The binder covers a broad, mostly helical surface of RNA polymerase factor sigma-70 from Paenibacillaceae, in a sequence that may represent one domain. One patch of this surface is rich in aromatic side chains and flanked by lysines and arginines. Another mixes nonpolar residues with acidic ones.

Target sequence: MGKSEEWLARGMSEQDPAALEALMDLYASNIYGLVHRILQGAVSREDIEECVSDVFAAAWNRTSEYEPRRGTYKTWLLILAKYKALDYRRRLRPENRLGKMLAETELTAETDTEQIVLDREMQEEFLALIDRLEDKDRIIFYRRYYYYESVEEIAAAMGLTAKAVENRLYRARKKLKEQMKTVRKEGIS

Starting binder sequence: MTPAQQILQALLRDAANEGDEEWQEILERFLGPGYESIRARARRIASRRPELRRALEEAERRR

Predicted structure:
Amino acid sequence: MGKSEEWLARGMSEQDPAALEALMDLYASNIYGLVHRILQGAVSREDIEECVSDVFAAAWNRTSEYEPRRGTYKTWLLILAKYKALDYRRRLRPENRLGKMLAETELTAETDTEQIVLDREMQEEFLALIDRLEDKDRIIFYRRYYYYESVEEIAAAMGLTAKAVENRLYRARKKLKEQMKTVRKEGIS
Amino acid sequence: MTPAQQILQALLRDAANEGDEEWQEILERFLGPGYESIRARARRIASRRPELRRALEEAERRR
Repeated sequence: MGKSEEWLARGMSEQDPAALEALMDLYASNIYGLVHRILQGAVSREDIEECVSDVFAAAWNRTSEYEPRRGTYKTWLLILAKYKALDYRRRLRPENRLGKMLAETELTAETDTEQIVLDREMQEEFLALIDRLEDKDRIIFYRRYYYYESVEEIAAAMGLTAKAVENRLYRARKKLKEQMKTVRKEGIS
Repeated sequence: MTPAQQILQALLRDAANEGDEEWQEILERFLGPGYESIRARARRIASRRPELRRALEEAERRR
């Protein structure tokens, strides 16, 4: 366990506001992503956000239950998030199916179609650039930025050193940055 | 929600932490107007609970 995890777990156990801020900076993406993957398609967006809110509240109130010898604080948080999301999926599916259908109908009527199309085109170009990376670099990139694995976790999983993973990520980011600059030539008239 | 949005936001967070303003600008262009940063989203979601809202407000004041 690193020093930052120990500080974070202690601060959350003591309900230190600075620790809550740090928790959200470090792990909000992981927590949101996991809850979203479990609940998408089963409940509304509002229910997903309520579940994430419940995870933050549970961490705030229950970090004193965390035992460092049983695993990392990050792992404890993600297990907490997983069980909260599974509980939400079970409780809400039968009761909220009709309400979810009604809410989705109302939301689609308010969509800004022209802005959404432009965002999708840029994002599709971005994904195409990632797909052109070498296979190993593409896998490392997705593991780092989509699955939120640490450099050390990726290195262990792929039989590389942490430095080799960092170097590949650095080169991939630089290549993407250069390529993405040139995509901005549309719109000159 | 999309894979592109998720990856772009993760890259943007790293670029902000490193102070790479040029990279931040490029990533924001690809996200498009109206995206909500993960930091802003997390704070909004957490603030739905009064005790977390108070803690976040206190952390801001101490800063």

The binder is a 63-residue minibinder with four helices. Helices 1 and 2 lie against the aromatic patch, around target Phe126, Tyr145 and Met180, while helices 3 and 4 cover the region around target Tyr32, Phe56 and Trp60. All structures here are models, and every effect on binding is a computed estimate that has not been tested by experiment. Each step is compared with the baseline, the best design up to that point.

## Step 1: positions 30 and 38

Binder Phe30 changes to Tyr and Ile38 to Ser. Phe30, in helix 2, rests against target Met122, Phe126, Met180 and Val183, and Ile38, in helix 3, touches target Ser29.

Predicted affinity is about the same, so the baseline stays. Tyr30 keeps the ring's contacts except with target Val183, and Ser38 only grazes target Ser29. Retaining an aromatic ring probably preserves most of the nonpolar fit.

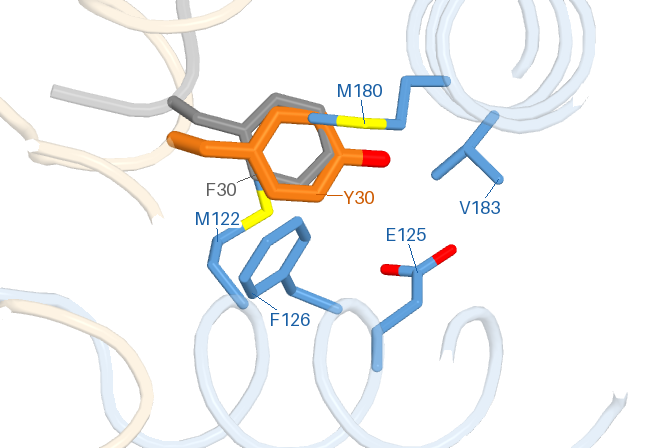
Binder Phe30 to Tyr near target Met122, Phe126, Met180 and Val183, with the old side chain gray, the new one orange and target residues blue. These views use one predicted model apiece and draw its polar contacts as dashes; the text goes by what most predictions agree on, which may be fewer bonds.

## Step 2: positions 22 and 49

The substitutions are Glu22 to Phe and Arg49 to Tyr. Glu22, in helix 2, forms salt bridges with target Lys177 and Lys181. Arg49, in the loop after helix 3, pairs with target Glu50 and Asp54, hydrogen-bonds to Ser53 and touches Ala57.

The result is a large predicted loss, and both are dropped. The model gives no reliable placement for the binder, so new contacts cannot be read. Replacing complementary charges with bulky rings at both patches may be too disruptive, but the two effects cannot be separated.

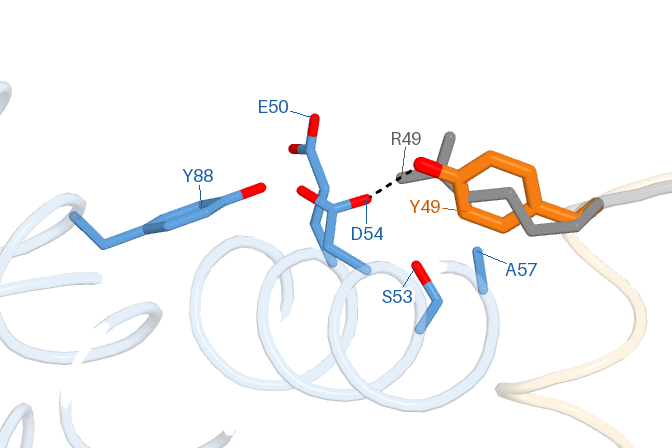
Binder Arg49 to Tyr, with target Glu50, Ser53, Asp54 and Ala57.

## Step 3: positions 42 and 43

In helix 3, Ala42 becomes Trp and Arg43 becomes His. Ala42 touches target Phe56, while Arg43 lies against target Met24 and forms a salt bridge with Glu21.

The pair is predicted to be harmless but brings no advance, and is not kept. Trp42 spreads over target Met24, Ala28, Ser29 and Tyr32 instead of Phe56. His43 keeps target Met24 but loses the salt bridge. The added surface may offset the lost pairing, or neither may matter much.

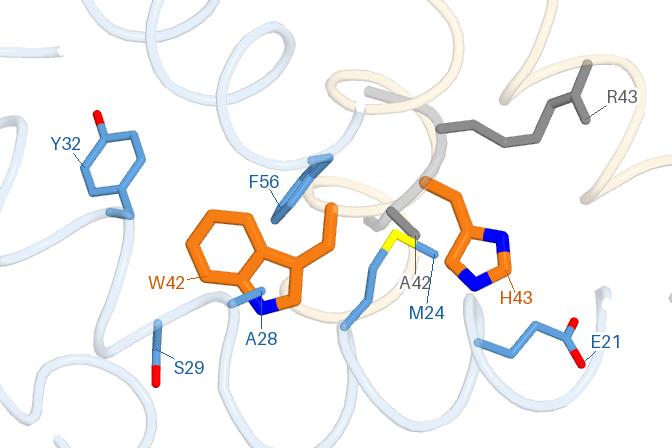
Binder Ala42 to Trp and Arg43 to His, with target Glu21, Met24, Ala28, Ser29, Tyr32 and Phe56.

## Step 4: positions 27 and 56

Leu27 changes to Ala and Leu56 to Val. Leu27, in helix 2, only brushes target Met180, whereas Leu56, in helix 4, sits against target Leu20 and Met24.

Predicted binding is much weaker, and the baseline stands. Ala27 has no consistent target contact, and Val56 only just reaches target Leu20. Valine is shorter than leucine and less suited to a helix. Leu27 may also support the binder's own fold, so either substitution could contribute.

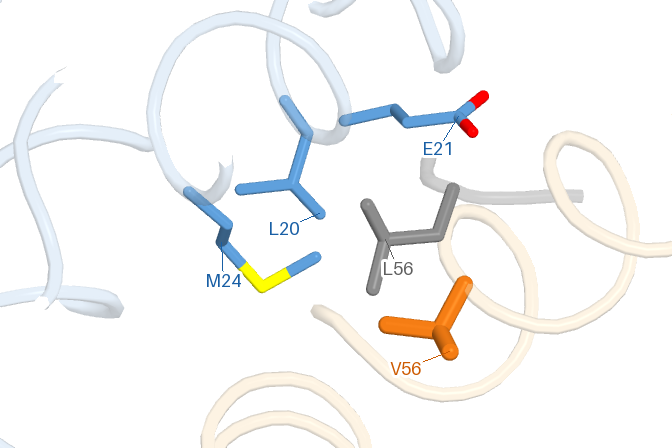
Binder Leu56 to Val, with target Leu20, Glu21 and Met24.

## Step 5: positions 2 and 39

Thr2 and Arg39 each become Tyr. Thr2, just before helix 1, hydrogen-bonds to target Gln123, and Arg39, in helix 3, forms a salt bridge with target Asp25.

The calculation shows no clear preference, and the baseline is unchanged. Tyr2 makes no lasting contact, while Tyr39 lies against target Met24 and Asp25. Both polar interactions seem dispensable here, perhaps because water competes for them or the new ring at 39 compensates.

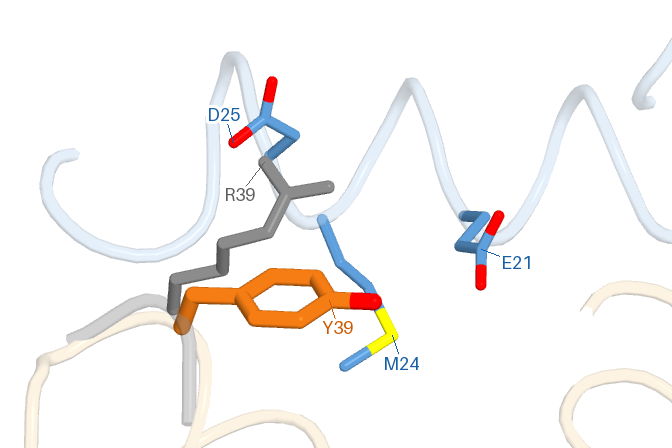
Binder Arg39 to Tyr, with target Glu21, Met24 and Asp25.

## Step 6: positions 27 and 43

This step takes Leu27 to Ser and Arg43 to Ile. The leucine skims target Met180, and the arginine contacts target Glu21 and Met24.

Predicted affinity is lower, so neither is kept. Neither new side chain holds a target contact. The salt bridge from 43 also disappeared in step 3 without a net cost, which casts some suspicion on position 27. A small polar residue there might loosen the binder's core, though Ile43 also gives up target Met24.

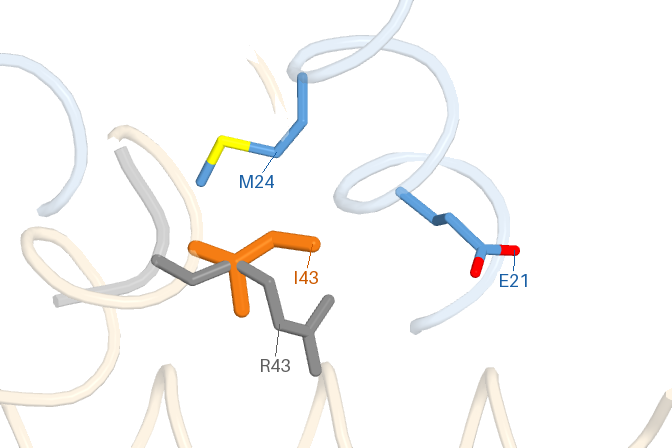
Binder Arg43 to Ile, with target Glu21 and Met24.

## Step 7: positions 2 and 4

Thr2 changes to Leu and Ala4 to Tyr. Thr2 hydrogen-bonds to target Gln123, and Ala4, early in helix 1, touches target Gln123 and Leu127.

Predicted binding is essentially level, and the baseline remains. Leu2 has no stable contact. Tyr4 keeps the alanine's neighbors, adds target Phe126 and hydrogen-bonds to Gln123. There appears to be room for a ring here, with no net benefit in this pairing.

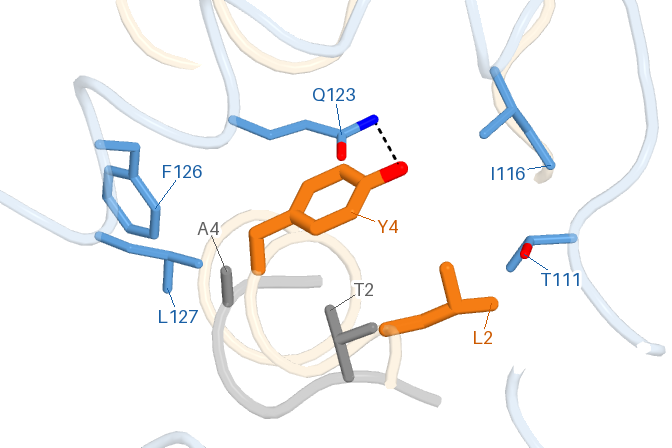
Binder Ala4 to Tyr and Thr2 to Leu, with target Gln123, Phe126 and Leu127.

## Step 8: positions 8 and 22

Leu8 becomes Met and Glu22 becomes Pro. Leu8, in helix 1, touches target Phe126, and Glu22 pairs with target Lys177 and Lys181.

This combination is disfavored by the calculation and discarded. Met8 still meets target Phe126, but Pro22 loses hold of both lysines. Proline removes the charge and constrains the backbone, making it the likelier cause, although it is not tested alone.

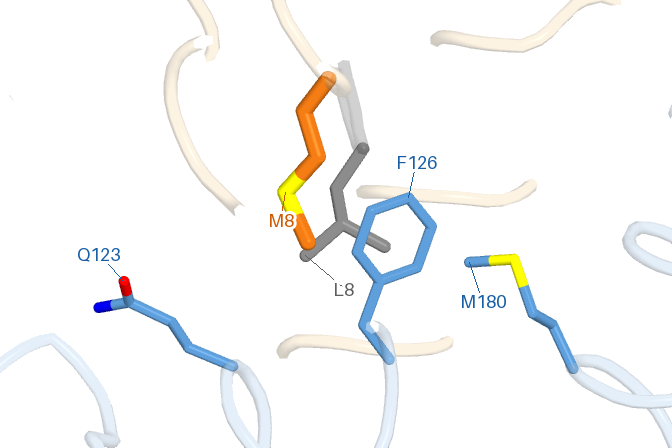
Binder Leu8 to Met, with target Gln123, Phe126 and Met180.

## Step 9: positions 30 and 38

Phe30 to Tyr is now paired with Ile38 to Thr. The original residues touch the nonpolar cluster around target Met122 and Phe126, and target Ser29, respectively.

There is no appreciable predicted gain or loss, and the baseline holds. Tyr30 again misses target Val183, while Thr38 maintains contact with target Ser29. Together with step 1, this suggests that position 38 does not need a large hydrophobic side chain.

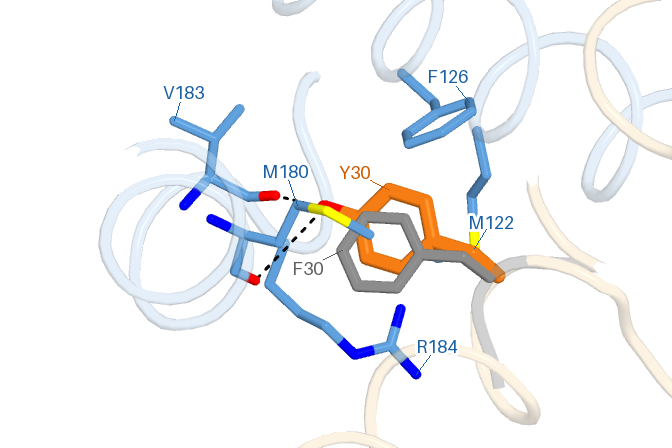
Binder Phe30 to Tyr, with target Met122, Phe126, Met180 and Val183.

## Step 10: positions 8 and 29

Leu8 changes to Trp and Arg29 to Tyr. Leu8 contacts target Phe126. Arg29, in helix 2, lies against target Arg184, bringing like charges close together.

Predicted affinity hardly moves, so these are not carried forward. Trp8 reaches target Ile116, Leu118, Met122 and Met180 as well as Phe126, and Tyr29 touches target Arg184 without the repulsion. However, binder Phe30 loses target Phe126, and binder Gln6 loses its hydrogen bond to target Tyr146. The new contacts may simply replace old ones.

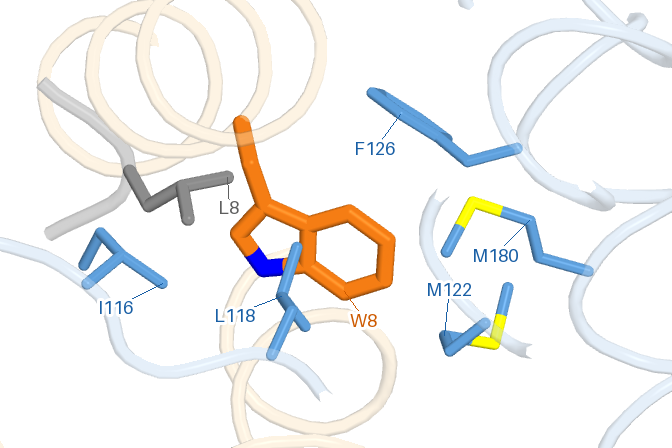
Binder Leu8 to Trp, with target Ile116, Leu118, Met122, Phe126 and Met180, and the old binder overlaid on the new pose.

## Step 11: positions 11 and 39

Leu11 and Arg39 both become Asn. Leu11, in helix 1, nestles among target Phe126, Phe141, Tyr145 and Arg173, while Arg39 pairs with target Asp25.

The substitutions are predicted to be harmful and are dropped. The binder shifts, and its N-terminal end loses contacts with target Gln123 and Tyr146. Asn11 has no persistent partner, and Asn39 only skims the surface near target Asp25. Since step 5 tolerates losing that salt bridge, the likelier problem is replacing a leucine among aromatic rings with a polar amide.

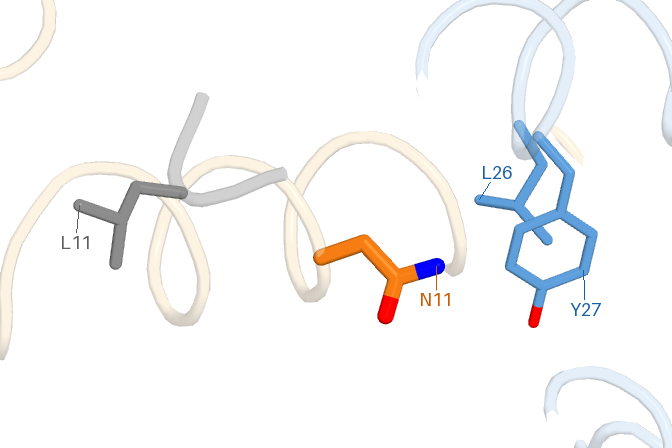
Binder Leu11 to Asn, with target Leu26 and Tyr27, and the old binder overlaid on the new pose.

## Step 12: positions 3 and 6

Pro3 and Gln6, both in helix 1, become Arg. Pro3 touches target Tyr146. Gln6 lies against target Tyr146 and Tyr148 and hydrogen-bonds to the Tyr146 backbone.

Predicted binding is stronger, and this design becomes the baseline. Arg3 extends to target Leu127 and Tyr142 while keeping Tyr146, and Arg6 preserves the glutamine's interactions. Binder Arg13 also gains a hydrogen bond to target His36. Arginine's long chain and flat, charged tip suit tyrosine rings, which may explain the gain, though the credit belongs to the pair.

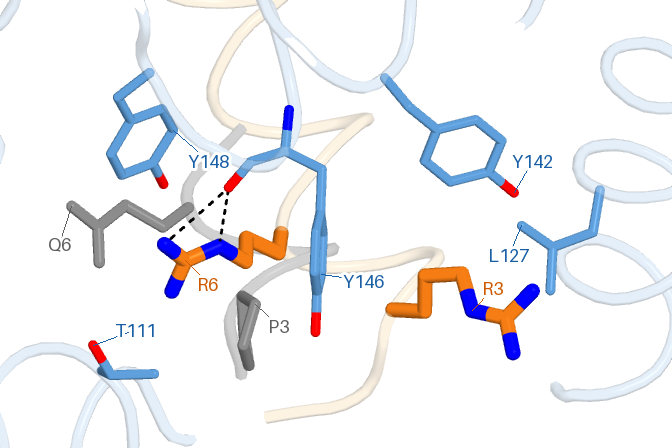
Binder Pro3 to Arg and Gln6 to Arg, with target Leu127, Tyr142, Tyr146 and Tyr148, and the old binder overlaid on the new pose.

## Step 13: positions 13 and 38

Arg13 changes to Ala and Ile38 to Val. In the current baseline, Arg13 of helix 1 touches and hydrogen-bonds to target His36, and Ile38 meets target Ser29 and Tyr32.

The calculation favors the pair, and both join the baseline. Ala13 still touches target His36 without the hydrogen bond, and Val38 keeps the isoleucine's partners. Binder Arg44 regains a salt bridge with target Glu49 that was lost in step 12. The contacts do not clearly explain the gain, though alanine may help by removing a positive charge near target Arg37.

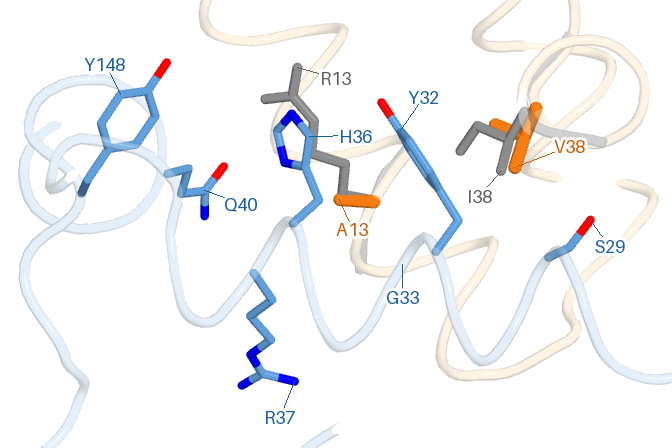
Binder Arg13 to Ala and Ile38 to Val, with target Ser29, Tyr32, His36 and Arg37.

## Step 14: positions 17 and 49

Asn17 becomes Ala and Arg49 becomes Ile. Asn17, in helix 1, lies against target Gly33 and Leu34, and its backbone hydrogen-bonds to target Asn30. Arg49 contacts target Ser53 and Ala57 and pairs with Glu50 and Asp54.

The result is a predicted gain, and the baseline takes both substitutions. Ala17 retains the asparagine's contacts, and Ile49 keeps target Ser53 and Ala57 while giving up the polar interactions. Binder Glu18 now pairs with target Arg37, and binder Ile45 reaches target Phe56. Compact nonpolar side chains may fit these sites better. The salt bridges from 49 appear dispensable, so their removal alone is unlikely to explain step 2.

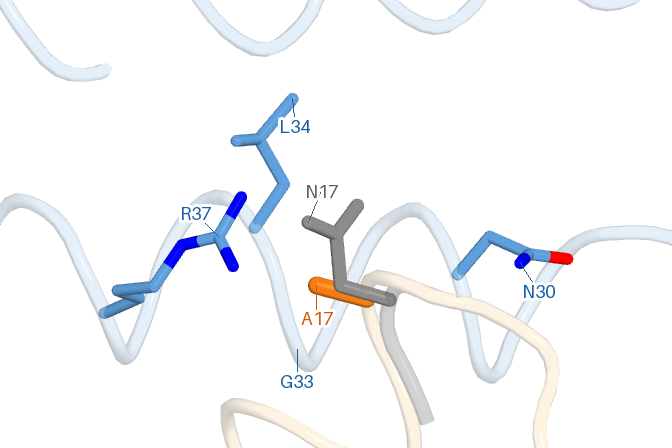
Binder Asn17 to Ala, with target Asn30, Gly33, Leu34 and Arg37.

## Step 15: positions 8 and 17

Leu8 changes to Gln and Ala17 to Leu. Leu8 touches target Phe126, while Ala17 sits against target Gly33 and Leu34 with its backbone bonded to Asn30.

Predicted affinity is far lower, and the baseline is retained. Gln8 still contacts target Phe126, and Leu17 keeps the alanine's interactions and adds target Arg37, so the contacts alone do not account for the loss. A polar amide may be poorly suited beside the phenylalanine, or leucine may crowd the close approach to the glycine.

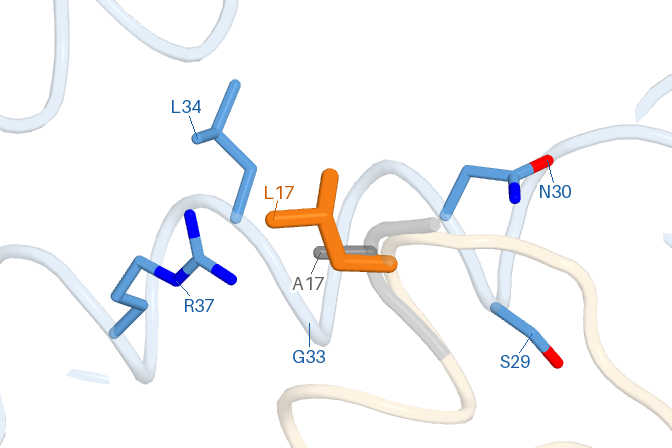
Binder Ala17 to Leu, with target Asn30, Gly33, Leu34 and Arg37.

## The resulting design

The best design is the one from step 14. It carries Pro3 to Arg, Gln6 to Arg, Arg13 to Ala, Asn17 to Ala, Ile38 to Val and Arg49 to Ile. Its predicted binding is much stronger than that of the starting binder, and its interface is modeled with confidence.

Final binder sequence: MTRAQRILQALLADAAAEGDEEWQEILERFLGPGYESVRARARRIASRIPELRRALEEAERRR

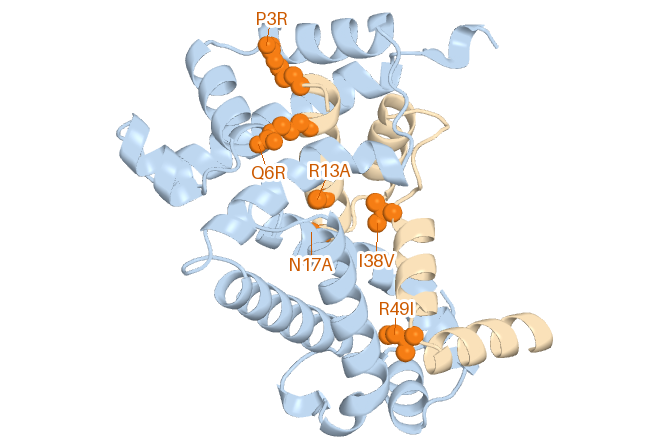
The whole final complex, with the target pale blue, the binder pale orange and the side chains that differ from the start as orange spheres.

## What this target wants

The predictions favor a nonpolar center on each patch. Binder Ile7, Leu8 and Leu11 cover the aromatic group around target Phe126, Phe141 and Tyr145, while binder Trp23, Ile26 and Phe30 surround target Met180. On the other patch, binder Ile45, Ala46, Leu52 and Leu56 meet target Tyr32, Phe56, Met24, Trp60 and Leu20. Several of these positions were never varied, so their importance is inferred from contacts.

Around these centers, the calculation favors arginines at binder positions 3 and 6 beside the target's tyrosines, alanines at 13 and 17 against the helix bearing target Gly33 and His36, valine at 38 and isoleucine at 49. It also favors designs that keep Glu22 facing target Lys177 and Lys181.

The predictions argue against polar amides at binder positions 8 and 11, shortening Leu27 or Leu56, phenylalanine or proline at 22, leucine at 17 and tyrosine at 49. Since every substitution came with a partner, these preferences are firmest for the pairs actually tried. Extra contact is not enough by itself, as large rings at 4, 8 and 42 touch more of the target with no net predicted gain.